# A nanobody and its target: what does each mutation do?

The target is the YdhG-like domain-containing protein from Actinomycetes.

Target sequence: MTMNRNSEVDAFMETVGHPQKEAVEYLRAVILEAEPELTEQVKWNAPSFCRDGTDRITFQLKSRDVQLIFHRGVAVKDDAATFSFEDPSGLLKWRTADRGLVTFKDLDDIKAHEEAFVGLVGRWVRA

Starting nanobody: DVQLQASGGGSVQAGGSLRLSCVASQNTSSIFAMGWYRQVPGSQRERVALIVGAVTGYAGSVEGRFTISRDNAKNSIYLQMNNLKPEDSAVYYCRALDRPPYWGQGTQVTVSS

Modelled complex:
């Protein structure tokens, strides 16, 4: 097994019929390259990236857009109401105090924001 | 583990071109993602190009000038570098992203005046 990639996620992606599957796979590679301490698994019918046993970033594959949920896992956090995280890139759209969504229209949109997204990922997984 | 060794560097004048090669120690058809990186002394290594399946991506500083490609029949990836600038001078490395890093010695590119 590689330190950074999971063959079960590879097998899952082979079966996925998402209209922008190539863009999803590109962004998956970008995340794994940028944050070598993340692991990945299949959760909620999508690739999910974990740190310290907690899923932190998970693809949302039900939209035709390329979407990622930034979150702190399924457990209710006792600091959720006071959680604070700054996103100067504007990519992250908050759904709750500690859960947000990043949406890319297509591969060109990903490439146009790749540097900012990588920075966001790094700050998020350490928060 | 996959070991990739970069070669093809050299000295060129600004505006010139070079083609770097990177040969893998094993079959590259099973490698999901590969990239080219560069490092100047005293700085962190930066990614300049990435290929994932058929999709390519580039650092902004090289976009439009560099082209990454792969040839699985030769277990190789390439970096075509056009319109080179002195700022492109660095040691260049290649890596399989779905494997532990193996940087090797790299290949020096020097772009003058």
């Amino acid at each position: 097994m590689t330190m950074n990639r999971n063959s079960e996620v590879d097998a899952f992606m082979e079966t996925v019929g998402h209209p922008q599957k190539e863009a999803v796979e590109y962004l998956r590679a970008v995340i794994l390259e940028a944050e070598p301490e993340l692991t990945e698994q299949v959760k909620w019918n999508a690739p999910s990236f974990c740190r310290d046993g907690t899923d932190r970033i998970t693809f949302q594959l039900k939209s035709r857009d390329v979407q990622l949920i930034f979150h702190r896992g399924v457990a209710v956090k006792d600091d959720a109401a006071t959680f604070s995280f700054e996103d100067p890139s504007g990519l992250l759209k908050w759904r709750t105090a500690d859960r947000g969504l990043v949406t890319f229209k297509d591969l060109d949109d990903i490439k146009a924001h790749e540097e900012a997204f990588v920075g966001l990922v790094g700050r998020w997984v350490r928060a | 583990d996959v070991q990739l060794q970069a070669s093809g560097g050299g000295s060129v004048q600004a505006g010139g071109s070079l083609r770097l090669s990177c040969v893998a120690s094993q079959n590259t058809s099973s490698i999901f993602a590969m990239g080219w990186y560069r490092q100047v002394p005293g700085s962190q290594r930066e990614r300049v190009a990435l290929i994932v399946g058929a999709v390519t991506g580039y650092a902004g500083s090289v976009e439009g000038r560099f082209t990454i490609s792969r040839d699985n029949a030769k277990n190789s990836i390439y970096l075509q570098m056009n319109n080179l600038k002195p700022e492109d001078s660095a040691v260049y490395y290649c890596r399989a992203l779905d494997r532990p890093p193996y940087w090797g010695q790299g290949t020096q590119v020097t772009v003058s005046s």

Every structure and every verdict on binding below comes out of structure prediction; none of it has been measured.

## L97R

L97 sits in CDR3 (residues are counted straight along each chain), and its greasy side chain rests against the target's E33. Suppose someone swapped in L97R. Would that be an upgrade for binding?

No, the prediction is a downgrade, so the working design stays as it was. R97 hydrogen-bonds to the target's N4 and the backbone of L32, and lies against L32 and E33. The added contacts don't explain the loss; perhaps a charged side chain pays too much to be buried where a greasy one sat.

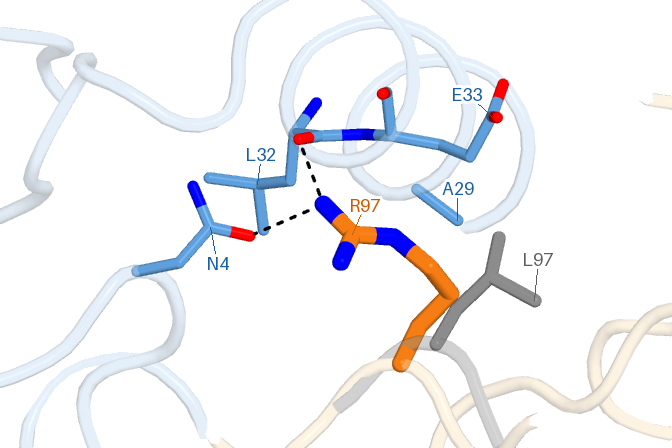
L97R in close-up, with the old side chain gray, the new one orange, and target residues N4, A29, L32 and E33 blue. These views use one predicted model apiece and draw its polar contacts as dashes; the text goes by what most predictions agree on, which may be fewer bonds.

## A33G and L50K

This round changes two residues of the working design. A33, in CDR1, only grazes the target's A29, while L50, in CDR2, lies against Y26. Is A33G with L50K an upgrade?

No, it is predicted to be a severe downgrade, and neither mutation is kept. The model no longer places the binder with any certainty, so there are no new contacts to read. Trading greasy L50 for a charged lysine may be part of the trouble, but the pair can't be separated here.

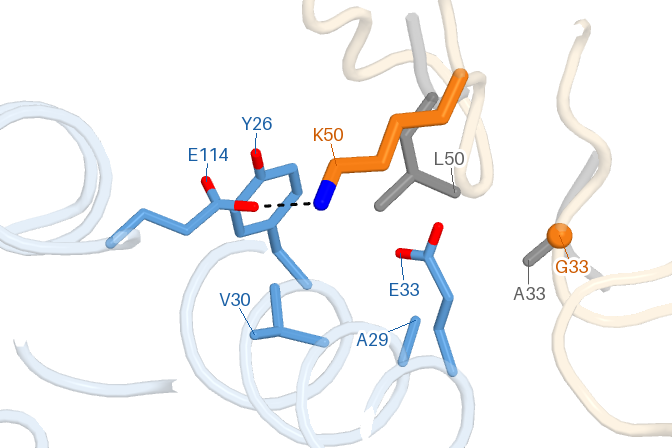
L50K and A33G in close-up, with target residues Y26, A29, V30, E33 and E114.

## T56E

T56, in CDR2, holds the target's K111 through a hydrogen bond from its own backbone. Is the T56E variant worse at binding the target than the working design?

No, it is predicted to be about equivalent, and the working design stands. E56 makes the same backbone hydrogen bond to K111. That probably explains the indifference: the contact doesn't depend on the side chain.

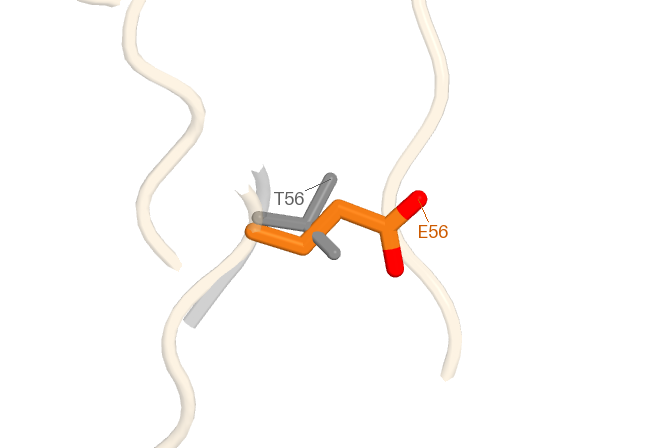
T56E in close-up; no target residue is close enough to be drawn.

## V52W

V52, in CDR2, nestles against the target's E25, Y26 and A29. Does V52W sacrifice binding strength?

Yes, a great deal of it is sacrificed, according to the prediction, and V52 stays. The binder loses its confidently predicted position, so no contacts can be listed for W52. Tryptophan is far larger than valine, and there is likely too little room for it.

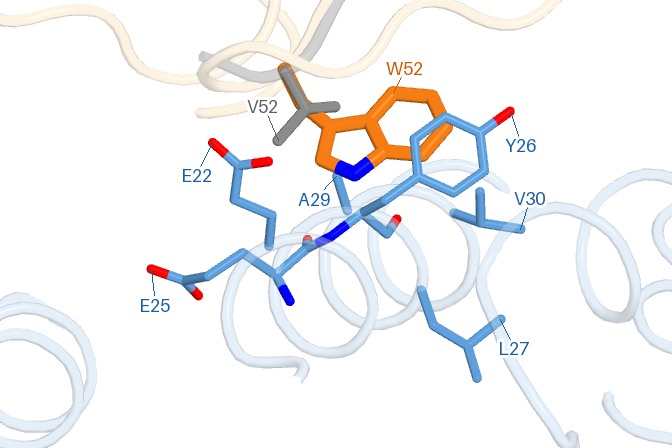
V52W, laid onto the earlier design's pose, with target residues E22, E25, Y26, L27, A29 and V30.

## S30Y and G57W

S30, in CDR1, grazes the target's R5; G57, in CDR2, grazes Y26 and K111. Say whether S30Y and G57W together hurt or help the binder's binding to the target.

They hurt, by the model's reckoning, and both are dropped. Y30 still only grazes R5, while W57 now lies firmly against Y26 and K111. More contact comes with weaker predicted binding, and the contacts don't say why or which mutation is to blame.

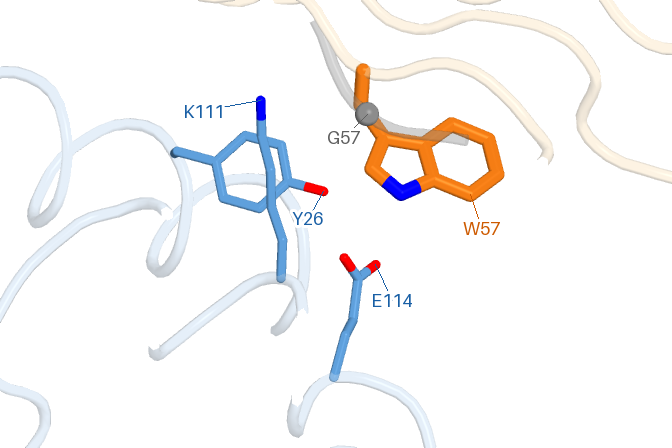
G57W in close-up, with target residues Y26, K111 and E114.

## R99N

R99, in CDR3, sits close to the target's R5, positive charge beside positive charge. Could you be kind and say whether after R99N the binder attaches to the target better than before?

Yes, it is predicted to attach better, and N99 joins the working design. The new side chain lightly touches T2 and M3. The likely gain is relief: neutral asparagine takes away the repulsion with R5.

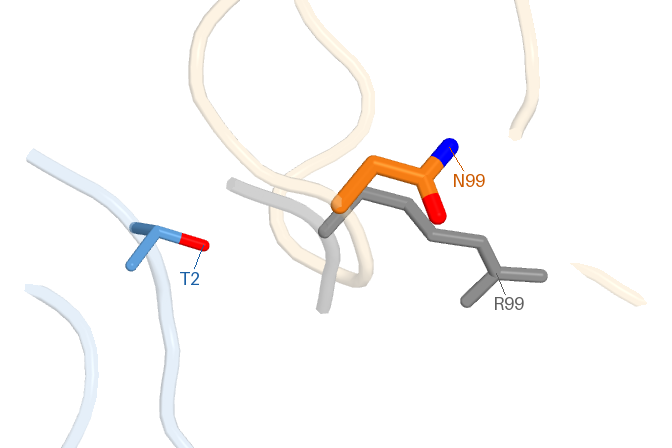
R99N in close-up, with target residue T2.

## P101L

P101, also in CDR3, rests against the target's T2. Suppose someone swapped in P101L. Would that be an upgrade for binding?

Yes, an upgrade, the model predicts, and L101 is carried forward. L101 itself has no lasting contact with the target in this model. Elsewhere, though, the binder's R95 gains a salt bridge with E33, and that pairing of opposite charges may account for the improvement.

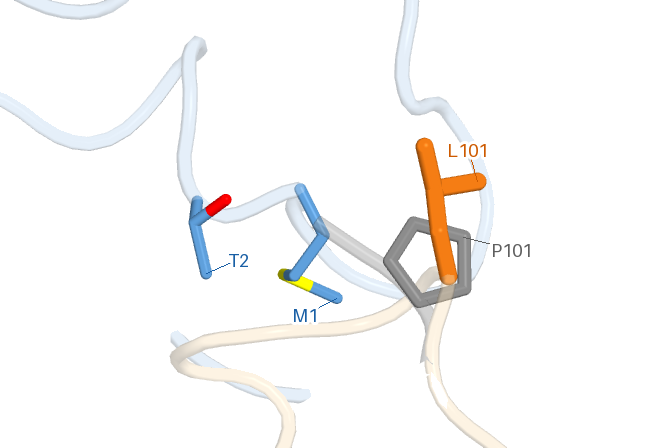
P101L in close-up, with target residues M1 and T2.

## D98L and N99R

In the working design, D98 forms a salt bridge with the target's R5, and its neighbor N99 has no lasting contact. Is D98L with N99R an upgrade?

No, a downgrade is predicted, and D98 and N99 remain. L98 brushes M3, R99 brushes T2 and M3, and F32 now leans on E25. Restoring an arginine at 99 probably brings back the repulsion near R5, though D98L may contribute too.

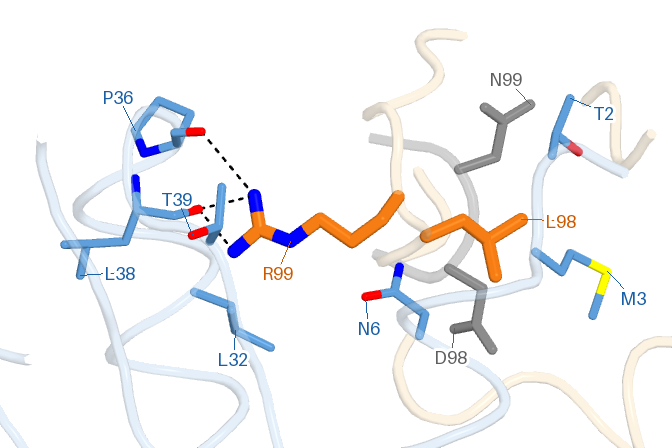
D98L and N99R, with the old binder laid onto the new pose and target residues T2, M3, N6, L32, P36, L38 and T39.

## T56A and P100L

T56 still holds K111 by its backbone, and P100, in CDR3, rests against the target's T2. Is the variant with T56A and P100L worse at binding the target than the working design?

Yes, it is predicted to be worse, and both mutations are set aside. A56 keeps the backbone hydrogen bond to K111, while L100 merely brushes M1. Because the bond at 56 survives, P100L looks the likelier culprit, but this round doesn't prove it.

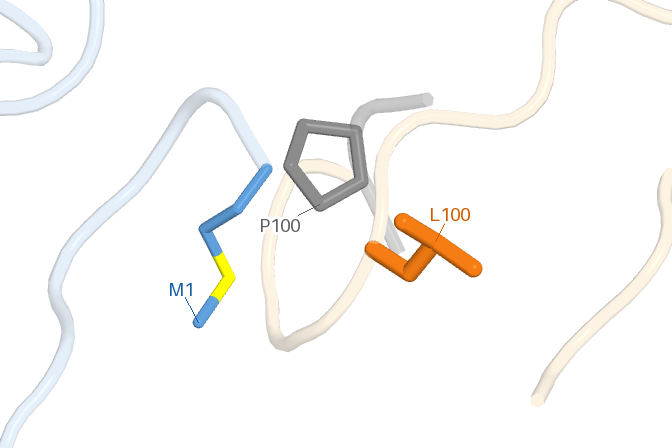
P100L, with the old binder laid onto the new pose and target residue M1.

## D98S and P100A

Here D98 gives up its salt bridge with R5, and P100 its contact with T2. Does D98S with P100A sacrifice binding strength?

No, strength improves in the prediction, and both mutations are kept. S98 hydrogen-bonds to R5 through its backbone, and A100 lightly touches T2 and N4. F32 now rests on E25, L50 on V30, and R95 hydrogen-bonds to the backbone of E33, while R47 no longer lies against E33. Smaller side chains may let the loop settle more closely, but credit can't be divided.

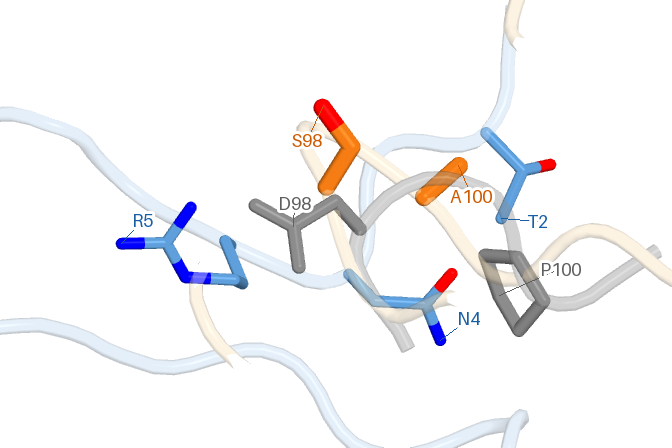
P100A and D98S, with the old binder laid onto the new pose and target residues T2, N4 and R5.

## A54D and S98Y

A54, in CDR2, grazes the target's E22, and S98 holds R5 by its backbone. Say whether A54D and S98Y together hurt or help the binder's binding to the target.

They help, as predicted, and both enter the working design. D54 has no lasting contact, and Y98 keeps the backbone hydrogen bond to R5. S30 adds another backbone hydrogen bond to R5, while L97 stops leaning on that residue. The extra bond may matter, but neither mutation can claim the gain alone.

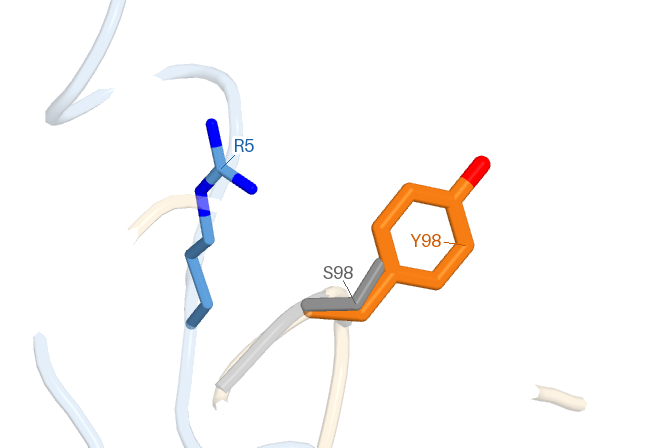
S98Y in close-up, with target residue R5.

## L97Q

L97 now lies against the target's L32 and E33. Could you be kind and say whether after L97Q the binder attaches to the target better than before?

No, it is predicted to attach far less well, and L97 stays. Q97 turns to A29, lying against it and hydrogen-bonding to its backbone, and Y37 leans on E33. Meanwhile S30 loses its bond to R5, and N99 loses both its contact with M3 and its backbone-to-backbone bond with N4. A polar side chain seems a poor stand-in for a greasy one here.

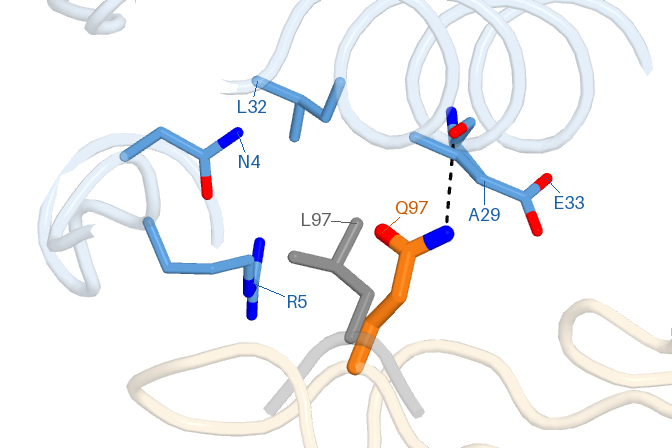
L97Q in close-up, with target residues N4, R5, A29, L32 and E33.

## S30V

S30 reaches the target's R5 with a backbone hydrogen bond. Suppose someone swapped in S30V. Would that be an upgrade for binding?

No, more of a wash, by the prediction, and the working design keeps S30. V30 makes the same backbone bond to R5, which suggests that the side chain has little say.

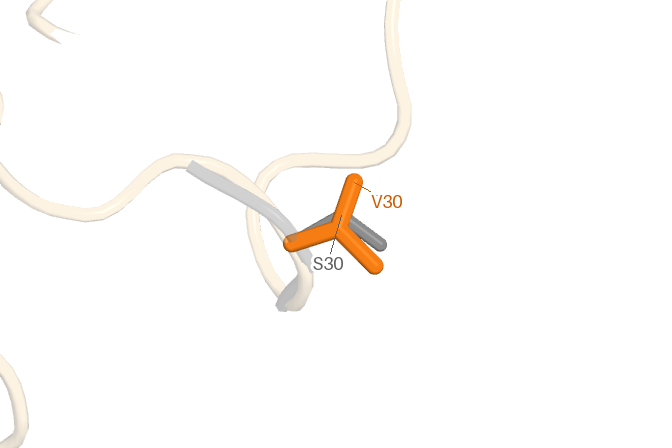
S30V in close-up; no target residue is close enough to be drawn.

## L50W and L97Y

L50 lies against the target's Y26, V30 and E33, and L97 against L32 and E33. Is L50W with L97Y an upgrade?

No, a steep downgrade is predicted, and both leucines stay. W50 touches only Y26, with a hydrogen bond as well; Y97 keeps L32 and E33 and adds a hydrogen bond to N4. Lost are F32's contact with E25 and the hydrogen bonds that Y37 and R95 made to E33. Two bulky rings may crowd the site, though the blame can't be split.

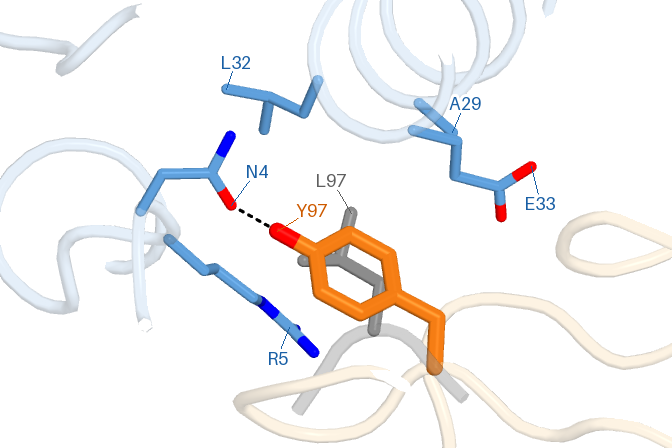
L97Y in close-up, with target residues N4, R5, A29, L32 and E33.

## S30T and M34L

S30 has its backbone bond to R5, and M34, also in CDR1, has no lasting contact with the target. Is the variant with S30T and M34L worse at binding the target than the working design?

No, it is predicted to be about equal, and nothing changes. T30 repeats the backbone bond, and L34 remains without a contact. With the interface intact, a flat result is what one would expect.

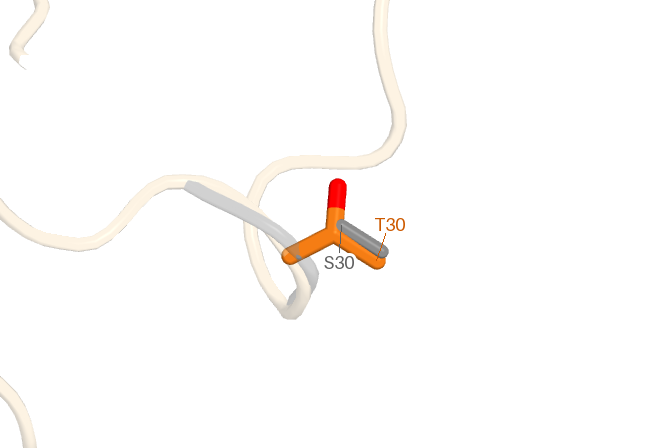
S30T in close-up; no target residue is close enough to be drawn.

## L50P

L50 still spans the target's Y26, V30 and E33. Does L50P sacrifice binding strength?

Yes, a large share of it, the model predicts, and L50 is retained. P50 touches only Y26, and Y37 loses its hydrogen bond to E33. Proline is smaller than leucine and probably can't cover the same greasy ground.

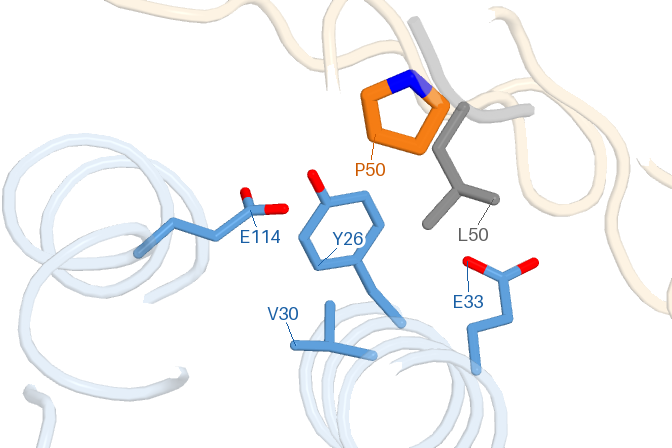
L50P in close-up, with target residues Y26, V30, E33 and E114.

## V55Y

V55, in CDR2, fits against the target's E22, Y26 and L107. Say whether V55Y hurts or helps the binder's binding to the target.

It hurts, in the prediction, and V55 stays. Y55 keeps E22 and L107 but loses Y26. Y37 now leans on E33, while L97 lets go of it. Tyrosine is probably too large for a place that suits valine.

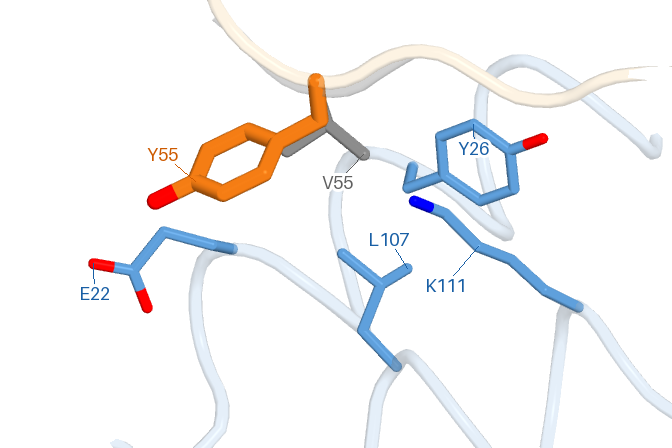
V55Y in close-up, with target residues E22, Y26, L107 and K111.

## I31T and Y98P

I31, in CDR1, grazes the target's R5, which Y98 holds by a backbone hydrogen bond. Could you be kind and say whether after I31T and Y98P the binder attaches to the target better than before?

No, it is predicted to attach much less well, and both mutations are rejected. P98 lies against N4, R5 and L32, but its backbone bond to R5 is gone; T31 has no lasting contact. S30's bond to R5 and R95's to E33 vanish too, L97 leaves L32, and Y37 leans on E33. The lost hydrogen bonds probably outweigh the new contacts, whichever mutation is responsible.

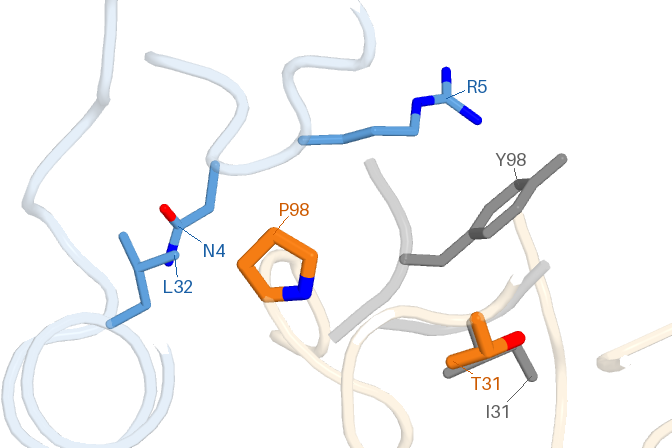
Y98P and I31T, with the old binder laid onto the new pose and target residues N4, R5 and L32.

## A33E

The binder's A33 grazes the target's A29 and E33. Suppose someone swapped in A33E. Would that be an upgrade for binding?

No, the prediction is a drastic downgrade, and A33 stays. The model can't settle on a position for the binder, so no new contacts can be read. The likely reason is a negative charge arriving beside the target's own negative E33.

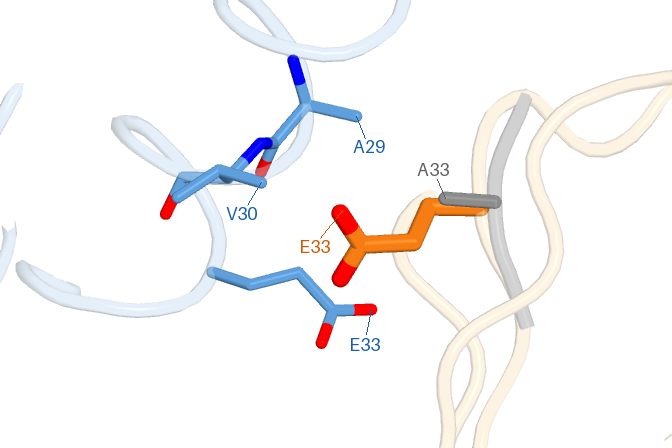
A33E, laid onto the earlier design's pose, with target residues A29, V30 and E33.

## Where does the working design end up?

It ends with A54D, D98Y, R99N, P100A and P101L, and is predicted to bind far better than the starting nanobody. This is the best design of all the rounds.

Final nanobody: DVQLQASGGGSVQAGGSLRLSCVASQNTSSIFAMGWYRQVPGSQRERVALIVGDVTGYAGSVEGRFTISRDNAKNSIYLQMNNLKPEDSAVYYCRALYNALYWGQGTQVTVSS

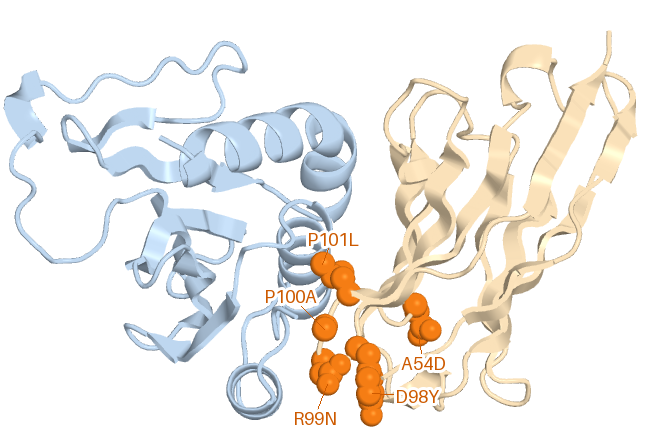
The whole final complex, target pale blue and binder pale orange, with the side chains that differ from the start as orange spheres.

## What does this target want from a binder?

The predictions favor a greasy center of modest size. L50 against Y26, V30 and E33, V52 against Y26 and A29, V55 against E22, Y26 and L107, and L97 against L32 and E33 carry much of it. Tryptophan at 52 and tyrosine at 55 are predicted to cost binding, as are proline at 50 and arginine or glutamine at 97. At 33, small alanine is favored over glutamate; glycine was tried only alongside L50K, so its own effect is unknown.

Around the target's R5, the predictions favor avoiding positive charge: asparagine beats arginine at 99. Position 98 seems to serve best through its backbone bond to R5, and proline there is suspect, though it was tried only with I31T. The gains with D98S, P100A, A54D and S98Y came in pairs, so their separate worth stays open. Leucine at 101 is favored over proline.

Near the target's E33 and E114, the positive side chains of R95 and R47 suit the negative charge, although neither was varied. Positions 30 and 56 hold R5 and K111 by their backbones, so their side chains look fairly free: valine at 30 and glutamate at 56 change little. More contact alone is no guide, since L97R and the pair with G57W both gain contacts and are still predicted to bind less well.